Q: The target is a bacterial DUF1330 domain-containing protein: MPKAYVMIHLEVTNEEEFASGFASKIPGLLAEFGGKALVPRNTEVSILENQVTGRQADVHTIFEFPDRDSALAWYNSDQYQAIRPNRTNNTANTYFAIVDGVDD

The starting antibody Fv, numbered sequentially along each chain, is: VH: QVQLVQSGAEVKKPGSSVKVSCKASGGTSNRHMISWVRQAPGQGLEYLGWIFASFEWLKYNEKFKGRVTITADKSTSTAYMELSSLRSEDTAVYYCARIDYDDDDDSSNLDYWGQGTMVTVSS VL: DVVMTQSPLSLPVTLGQPASISCRSSQSLVRKDGINFLYWFQQRPGQSPRRLIYKGSNRDSGVPDRFSGSGSGTDFTLKISRVEAEDVGVYYCMQRLYSPPTFGQGTKLEIK

Here is the predicted structure of the unmutated complex.
């Protein structure tokens, strides 16, 4: 079964609330569902091209899960959904997607 | 129970620097922000910045234009605030505090403040 | 920076009487989910500050129910229904929606 990747690009509008209410809680929650941060928030970023009008995302993260069902279970979990407003209310211009990797 | 214990009072000359320590104790180390706030004599409160050491995340109040440096030593559960190029208007009590809200633990939703560190800048 | 303006700055009150402190912000403190990011702190003489109210109207654990916060958007009020001797001190509002967090000037509550 191919691994699954959650790709997140977003602009932070309230750094304190995002950090305390969302980002700080993510590593533990990912681990409960077999996930991990493959590309964490504080990685060096070089923007090479950007055709998205008027903004640049501050945060670029990739979470890796053993399969798509695990990633969906995480996203749909009561635990994630309880903290999700601390992301959605403190960010803007969010792209948030689950994609399948390739089978080896 | 959480306690924040700060280093003692300091008298400094203009142009020098001061580094204030803030040690967290009480068993629960540190999934929480440590914020730094100052209060000039007879004046209100002013925010300097915060550090979330376990996630290597920090933010400064831009007002200080690089004069403030906030760091932490995770092995000793101690945060530090250094203010450089001191001026007389930097005379204040400097507080460290844990004032964030944490929905995951209702018993940790109380704020905790250090006792304050008086920094006096005089020529 | 968001400017927080308190009134009055000095508030003499008779024991047992109500007190009311106003706080106005230069920008709305309502986040898009309807929550107000306005906080109230108390600083008793010679002590560090203590939070009383978080996110508009929520009382911290151990804060007496005579303290209440109200308001929305740009206009907020801290009320003390019956002032007691231990309520003497300076009260600050703070916003935490916009970086940096900013405080009002403080309101000094004194017993007449």
């Amino acid at each position: 079964m191919p691994k699954a990747y959650v790709m997140i690009h977003l602009e932070v509008t309230n750094e304190e609330e995002f950090a305390s209410g969302f980002a700080s809680k993510i590593p533990g929650l990912l681990a409960e569902f077999g996930g991990k941060a493959l590309v964490p928030r504080n990685t060096e970023v070089s923007i090479l091209e950007n055709q998205v009008t008027g903004r640049q995302a501050d945060v670029h993260t990739i979470f890796e899960f053993p399969d798509r069902d695990s990633a969906l279970a995480w996203y749909n979990s009561d635990q994630y959904q309880a903290i999700r407003p601390n992301r959605t209310n403190n960010t803007a211009n969010t792209y948030f997607a689950i994609v399948d990797g390739v089978d080896d | 129970q959480v306690q924040l214990v700060q280093s003692g009072a300091e008298v400094k000359k203009p142009g020098s620097s001061v580094k204030v320590s803030c040690k967290a104790s009480g068993g629960t180390s540190n999934r929480h922000m440590i914020s730094w706030v100052r209060q000039a004599p007879g004046q209100g409160l002013e925010y300097l910045g915060w550090i979330f050491a376990s996630f290597e995340w920090l933010k400064y109040n831009e007002k200080f234009k690089g004069r403030v440096t906030i760091t932490a030593d995770k092995s000793t559960s101690t945060a530090y605030m250094e203010l450089s190029s001191l001026r007389s208007e930097d005379t204040a009590v400097y507080y460290c505090a844990r004032i964030d809200y944490d929905d995951d633990d209702d018993s940790s939703n109380l704020d905790y403040w250090g006792q304050g560190t008086m920094v006096t800048v005089s020529s | 920076d968001v400017v927080m303006t308190q009134s009055p700055l000095s508030l003499p009150v008779t024991l047992g009487q109500p007190a009311s402190i106003s706080c106005r912000s230069s920008q709305s403190l309502v986040r898009k989910d309807g929550i107000n990011f306005l906080y109230w702190f108390q600083q008793r003489p010679g002590q560090s500050p203590r939070r009383l109210i978080y996110k508009g109207s929520n009382r911290d654990s151990g804060v007496p129910d005579r303290f209440s916060g109200s308001g929305s958007g740009t206009d907020f009020t801290l009320k003390i229904s019956r002032v007691e001797a231990e309520d003497v001190g300076v009260y600050y509002c703070m916003q935490r929606l916009y970086s940096p967090p900013t405080f009002g000037q403080g309101t000094k509550l004194e017993i007449k």

A: All the structures and binding effects here come from computation, not measurement.

Q: The first trial makes VH W57Y and VH D106P. Trp57 hydrogen-bonds to target Glu15 and packs against it, Phe18, Ala19 and Arg41, while VH Asp106 has no steady contact. Do the replacements leave binding intact?

A: Yes, and they are predicted to improve it, so both carry forward. VH Tyr57 keeps those contacts and adds target Ala23. VH Trp50 and Phe52 gain packing on target Ala19 and Ser20 respectively, although VH Tyr47 loses its hydrogen bond to target Glu16. The smaller ring may fit the helix better, and proline may stiffen CDR-H3 without touching the target, but their effects cannot be separated.

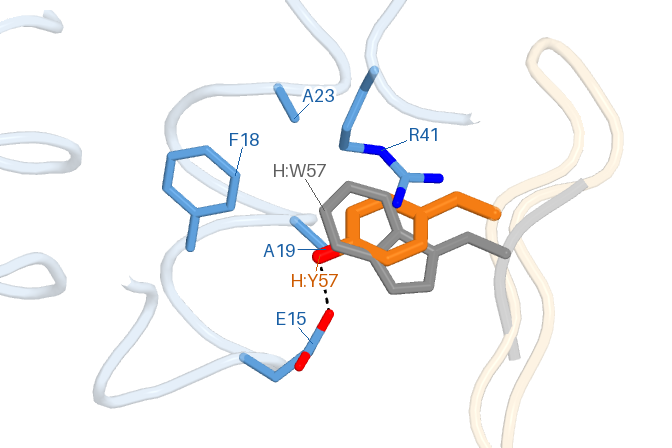
VH W57Y, with the old side chain gray, the new one orange, and target Glu15, Phe18, Ala19, Ala23 and Arg41 blue. Only one of the repeated predictions is pictured each time, with dashes for its possible hydrogen bonds; some don't hold up in repeat predictions, and the text doesn't count them.

Q: VH Arg31 has no steady contact, and VL Phe37 rests against target Glu17. Is VH R31N with VL F37V favourable or unfavourable?

A: Unfavourable, in the prediction. VH Asn31 finds no partner, VL Val37 only grazes target Asn14, and VL Arg31 loses its packing against target Asn90. Valine is probably too short to fill the ring's space.

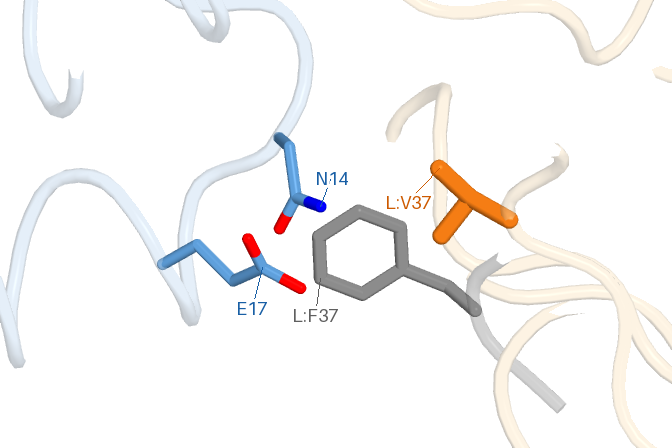
VL F37V beside target Asn14 and Glu17.

Q: What would you expect from VL L97M with VL P101Y? The backbone of Leu97 hydrogen-bonds to target Asn14, and VL Pro101 lies against target Glu16.

A: Expect much weaker binding. No reliable pose emerges, so the new contacts are unknown. A bulky tyrosine might crowd target Glu16, or losing proline might reshape CDR-L3.

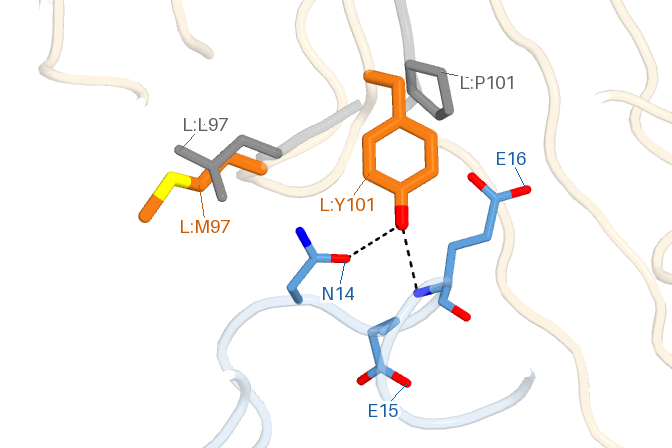
VL P101Y and L97M near target Asn14, Glu15 and Glu16.

Q: VH Trp50 contacts target Glu15, Glu16 and Ala19, hydrogen-bonding to Glu16, and VH Phe52 covers target Ala19, Ser20 and Ser24. If VH W50R and F52Q were the only differences from the best design so far, would binding stay the same?

A: No, it is predicted to fall sharply, and the antibody cannot be placed with confidence. Flexible polar side chains probably cannot replace the broad rings that CDR-H2 lays against the helix.

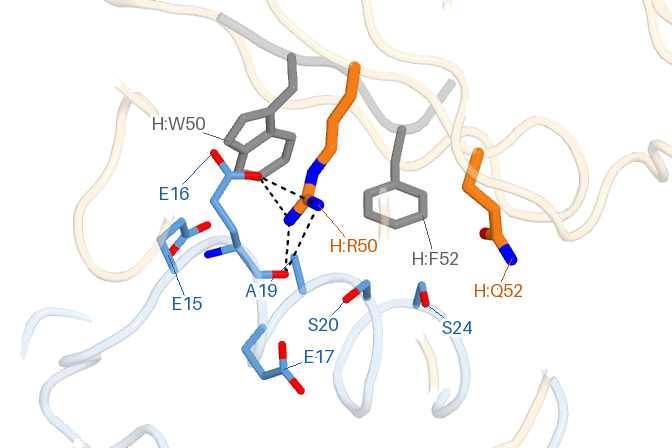
VH W50R and F52Q with target Glu15, Glu16, Ala19, Ser20 and Ser24.

Q: In which direction do VH R31N and VL L97M together push binding? VH Arg31 lacks a steady partner, and VL Leu97 has its backbone bond to target Asn14.

A: Upward, as modelled, and both join the best design so far. VH Asn31 hydrogen-bonds to the backbone of target Ser20, while VL Met97 only brushes target Thr13 and Asn14. VH Phe55 and Tyr101 gain packing on target Ala19 and Ser20 respectively, and the salt bridge to target Lys25 passes from VH Asp102 to Asp103. The short amide may help seat the helix, though neither replacement is isolated. Their earlier setbacks may therefore stem from their partners, VL F37V and P101Y.

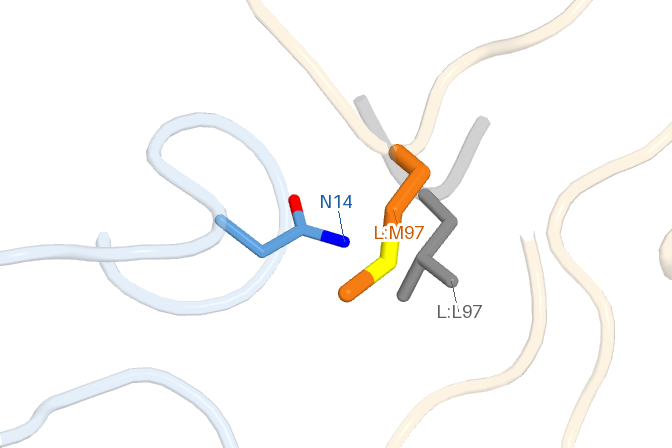
VL L97M beside target Asn14.

Q: VH Glu56 grazes target Arg41 and Asn42, and VL Met97 grazes target Thr13 and Asn14. Does the variant with VH E56D and VL M97L retain less affinity?

A: Yes, far less is predicted. The backbones of VH Asp56 and VL Leu97 bond to target Arg41 and Asn14 respectively, but VH Asn31 and Tyr101 let go of target Ser20, and VH Phe55 leaves target Ala19. That hold on the helix may matter more than the added bonds.

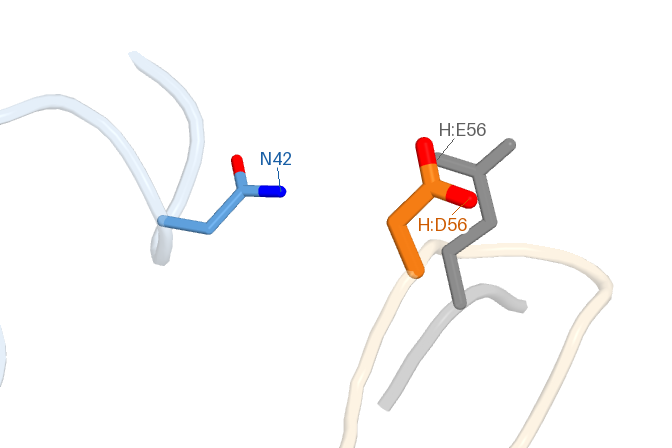
VH E56D beside target Asn42.

Q: VH Tyr57 bonds to target Glu15 and packs around Ala19, while VL Lys32 bonds to the backbone of target Thr88 and Thr91 and leans on Asn89. Do VH Y57W and VL K32Q leave binding intact?

A: No, they impair predicted binding. VH Trp57 keeps the packing but lacks the hydrogen bond, and VL Gln32 makes no lasting contact. Salt bridges to target Glu17 and Lys25 also go, from VL Arg31 and VH Asp103. Lysine's reach and charge probably suit the backbone carbonyls at that helix end.

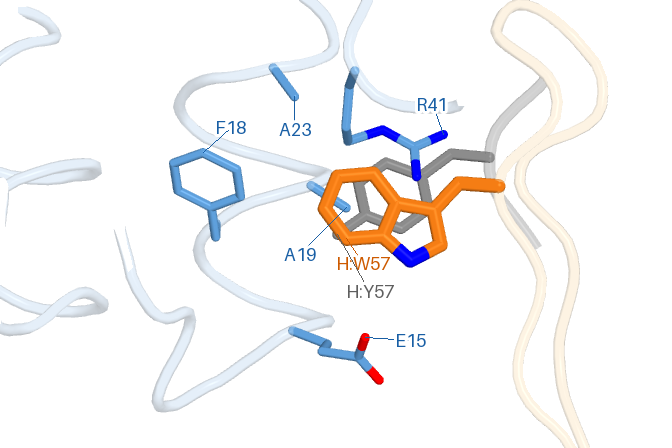
VH Y57W among target Glu15, Phe18, Ala19, Ala23 and Arg41.

Q: Is VH Y57N with VL D33K favourable or unfavourable? The tyrosine spans target Glu15, Phe18, Ala19, Ala23 and Arg41, and VL Asp33 sits against target Asn89.

A: Strongly unfavourable by prediction, with no dependable pose. Asparagine is probably too small for that patch, and the lysine may be repelled by neighbouring VL Arg31 and Lys32.

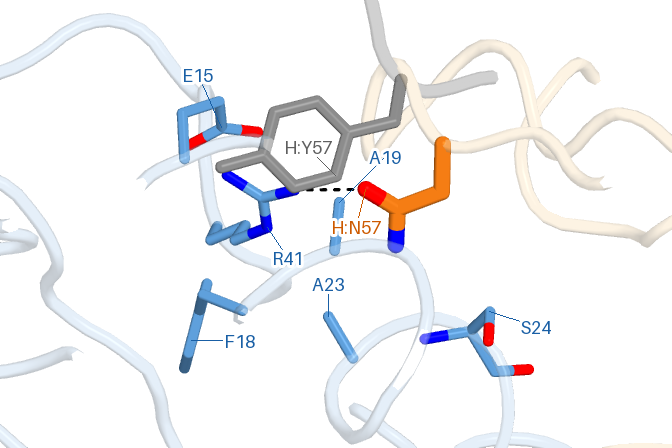
VH Y57N with target Glu15, Phe18, Ala19, Ala23, Ser24 and Arg41.

Q: VH Trp50 lies on target Glu15 and bonds to Glu16, and VH Phe52 now covers target Ala19 and Ser20. What would you expect from VH W50R with F52V?

A: Expect far weaker binding, with no trustworthy pose to inspect. Arginine might seem suited to two glutamates, but its charge apparently cannot make up for losing both rings.

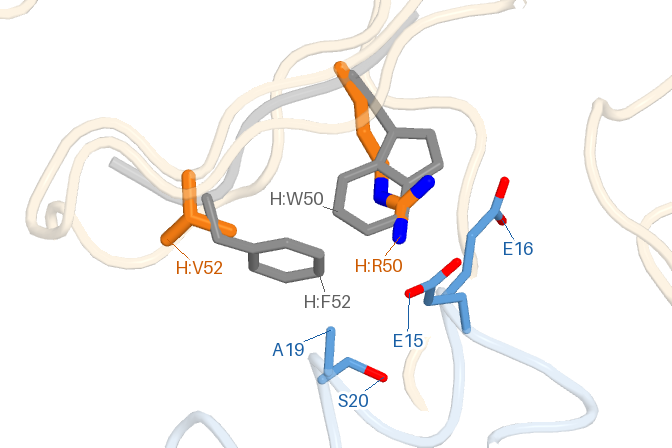
VH W50R and F52V laid onto the earlier design's pose, near target Glu15, Glu16, Ala19 and Ser20.

Q: VH Asn31 bonds to the backbone of target Ser20, and VH Tyr57 to target Glu15. With only VH N31R and Y57W changed, would binding remain the same?

A: No, computed binding drops greatly. VH Trp57 keeps the tyrosine's contacts, hydrogen bond included, but VH Arg31 has no stable partner, and VH Phe55 and Tyr101 come away from target Ala19 and Ser20. This points toward VH position 31 without clearing the tryptophan.

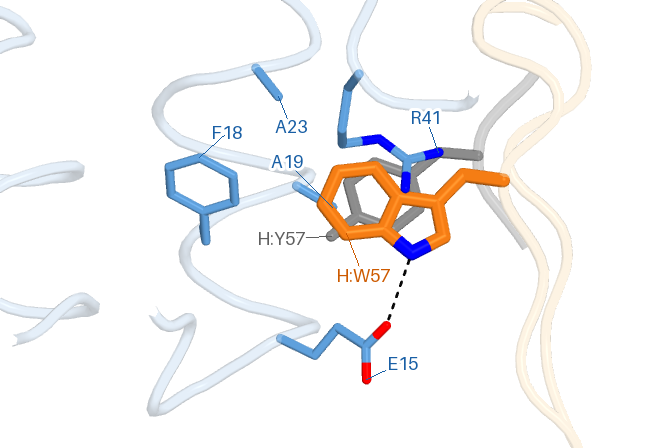
VH Y57W against target Glu15, Phe18, Ala19, Ala23 and Arg41.

Q: Which way do VH N31I and M33Y push binding? Asn31 holds the backbone of target Ser20, and VH Met33 packs against target Glu16.

A: Steeply downward, the prediction says, leaving the pose uncertain. Isoleucine's side chain cannot hydrogen-bond, and a rigid tyrosine may not fit where methionine bends.

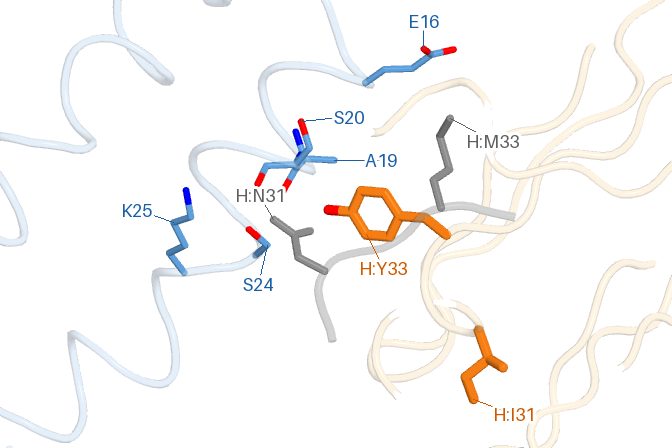
VH M33Y and N31I overlaid on the earlier design's pose, with target Glu16, Ala19, Ser20, Ser24 and Lys25.

Q: VL Arg31 forms a salt bridge with target Glu17, packs against Asn89 and Asn90, and bonds to Asn90. VL Tyr98 skims target Thr13. Does the VL R31A and Y98F variant retain less affinity?

A: Yes, much less, as modelled. VL Ala31 loses all those contacts, while VL Phe98 still skims target Thr13. The likelier cause is losing arginine's link between two target helices, which new bonds from VL Asp33 and Arg96 apparently cannot offset.

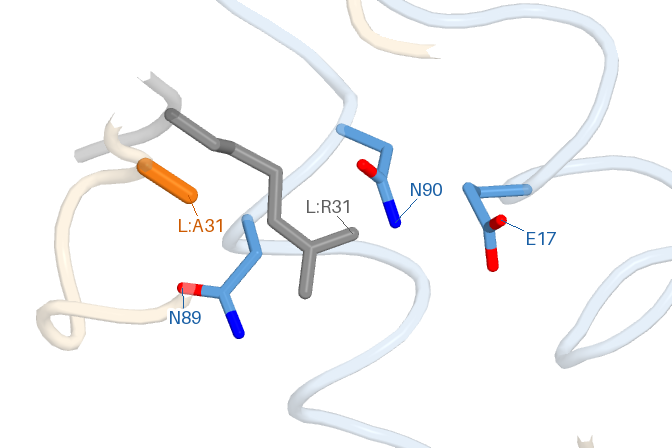
VL R31A facing target Glu17, Asn89 and Asn90.

Q: VL Arg96 forms a salt bridge with target Glu16, and VL Met97 lightly touches target Thr13 and Asn14. Does binding survive VL R96L and M97Y intact?

A: No, it is predicted to suffer badly, and no convincing pose remains. Leucine removes a countercharge for the glutamate, and tyrosine may crowd the loop.

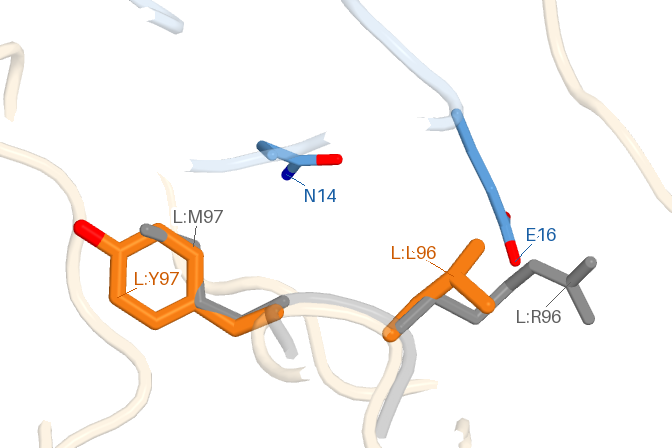
VL R96L and M97Y placed on the earlier design's pose, beside target Asn14 and Glu16.

Q: VH Phe52 rests on target Ala19 and Ser20, and VL Lys55 pairs with target Glu17. Is VH F52I with VL K55Y favourable or unfavourable?

A: Very unfavourable for predicted binding, and the pose shifts. VH Ile52 meets target Ala19 and Ser24, VL Tyr55 scarcely reaches target Glu17, and VH Asn31 loses its bond to target Ser20. Without the flat ring and the salt bridge, the helix probably settles differently.

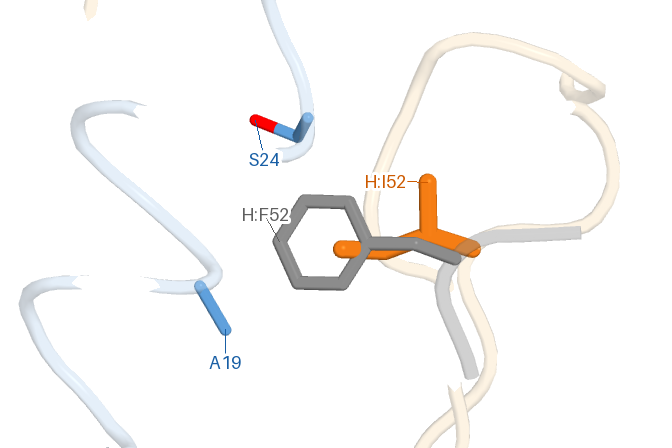
VH F52I near target Ala19 and Ser24, with the old binder laid onto the new pose.

Q: What would you expect from VH Y101F with VL F37L? VH Tyr101 packs against target Ser20, and VL Phe37 against target Glu17.

A: Weaker binding, most likely. VL Leu37 still reaches target Glu17, but VH Phe101 has no steady contact and VH Asn31 releases target Ser20. The hydroxyl may help position the tyrosine, or leucine may stand in poorly for a ring.

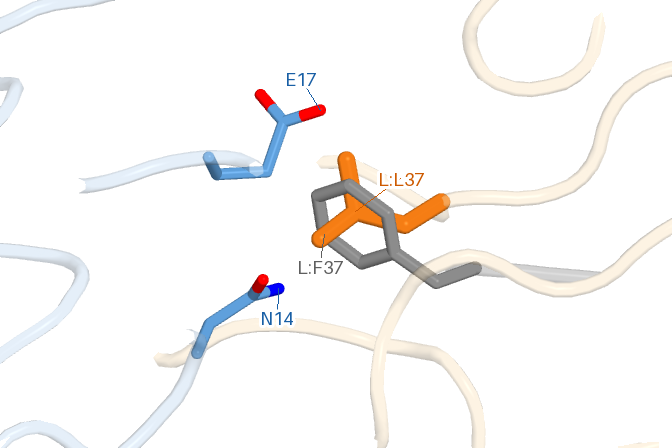
VL F37L beside target Asn14 and Glu17.

Q: VH Phe52 covers target Ala19 and Ser20, while VL Pro101 now just brushes target Glu16. Would binding stay the same with VH F52D and VL P101S?

A: No, a large decrease is predicted, without a reliable pose. Aspartate trades packing surface for negative charge near an already acidic helix, and serine may loosen CDR-L3.

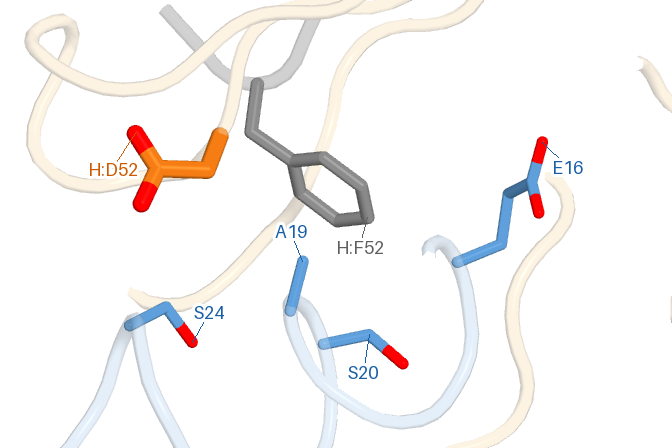
VH F52D with target Glu16, Ala19, Ser20 and Ser24.

Q: VL Arg31 links target Glu17 with Asn89 and Asn90, and VL Arg96 pairs with target Glu16. In which direction do VL R31T and R96H push binding?

A: Far downward in the prediction, with no clear placement on the target. Threonine and mostly neutral histidine probably lack the reach and charge to hold those glutamates.

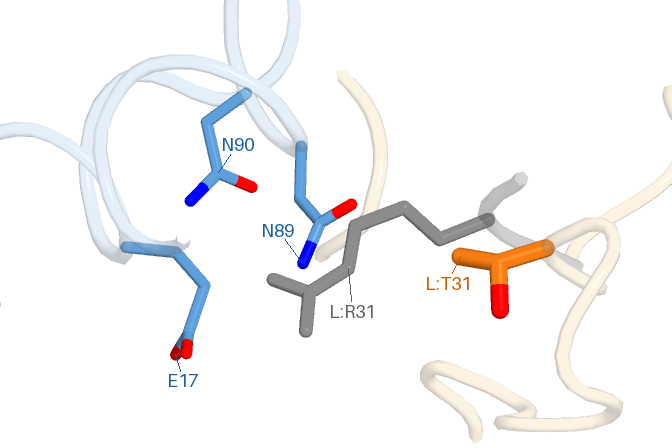
VL R31T superimposed on the earlier design's pose, near target Glu17, Asn89 and Asn90.

Q: Which design is best overall?

A: The one from the fifth trial, carrying VH R31N, W57Y and D106P with VL L97M. It is predicted to bind far better than the start, with moderate confidence in its interface: VH: QVQLVQSGAEVKKPGSSVKVSCKASGGTSNNHMISWVRQAPGQGLEYLGWIFASFEYLKYNEKFKGRVTITADKSTSTAYMELSSLRSEDTAVYYCARIDYDDDDPSSNLDYWGQGTMVTVSS VL: DVVMTQSPLSLPVTLGQPASISCRSSQSLVRKDGINFLYWFQQRPGQSPRRLIYKGSNRDSGVPDRFSGSGSGTDFTLKISRVEAEDVGVYYCMQRMYSPPTFGQGTKLEIK

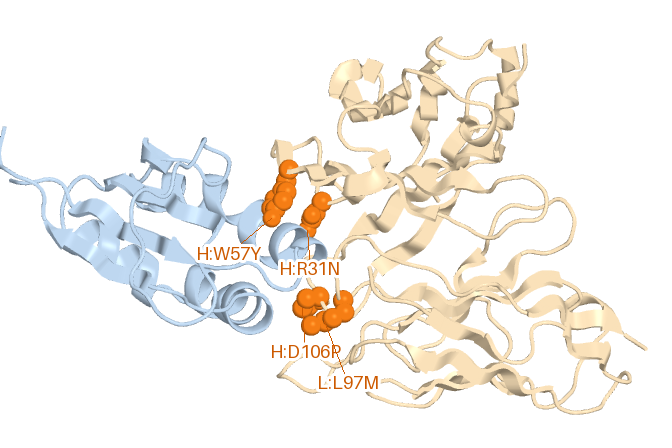
The whole final complex, with the target pale blue, the binder pale orange and the side chains that differ from the start as orange spheres.

Q: What does this target want from a binder?

A: The predictions favour aromatic rings along the target helix from Glu15 to Lys25, supplied by VH Trp50, Phe52, Phe55, Tyr57 and Tyr101. They also favour a short hydrogen-bonding side chain at VH 31 for the backbone of target Ser20, and flexible methionines at VH 33 and VL 97.

Charges are best matched: VH Lys59 with target Glu15, VL Arg96 with target Glu16, VL Arg31 and Lys55 with target Glu17, and a CDR-H3 aspartate with target Lys25. The long VL Arg31 and Lys32 also hold the target stretch from Thr88 to Thr91.

Because replacements come in pairs, each single preference is an inference. Still, the predictions argue against removing the rings at VH 50, 52 and 57 or VL 37, neutralising those basic VL residues, or putting bulky tyrosine at VH 33 or VL 101.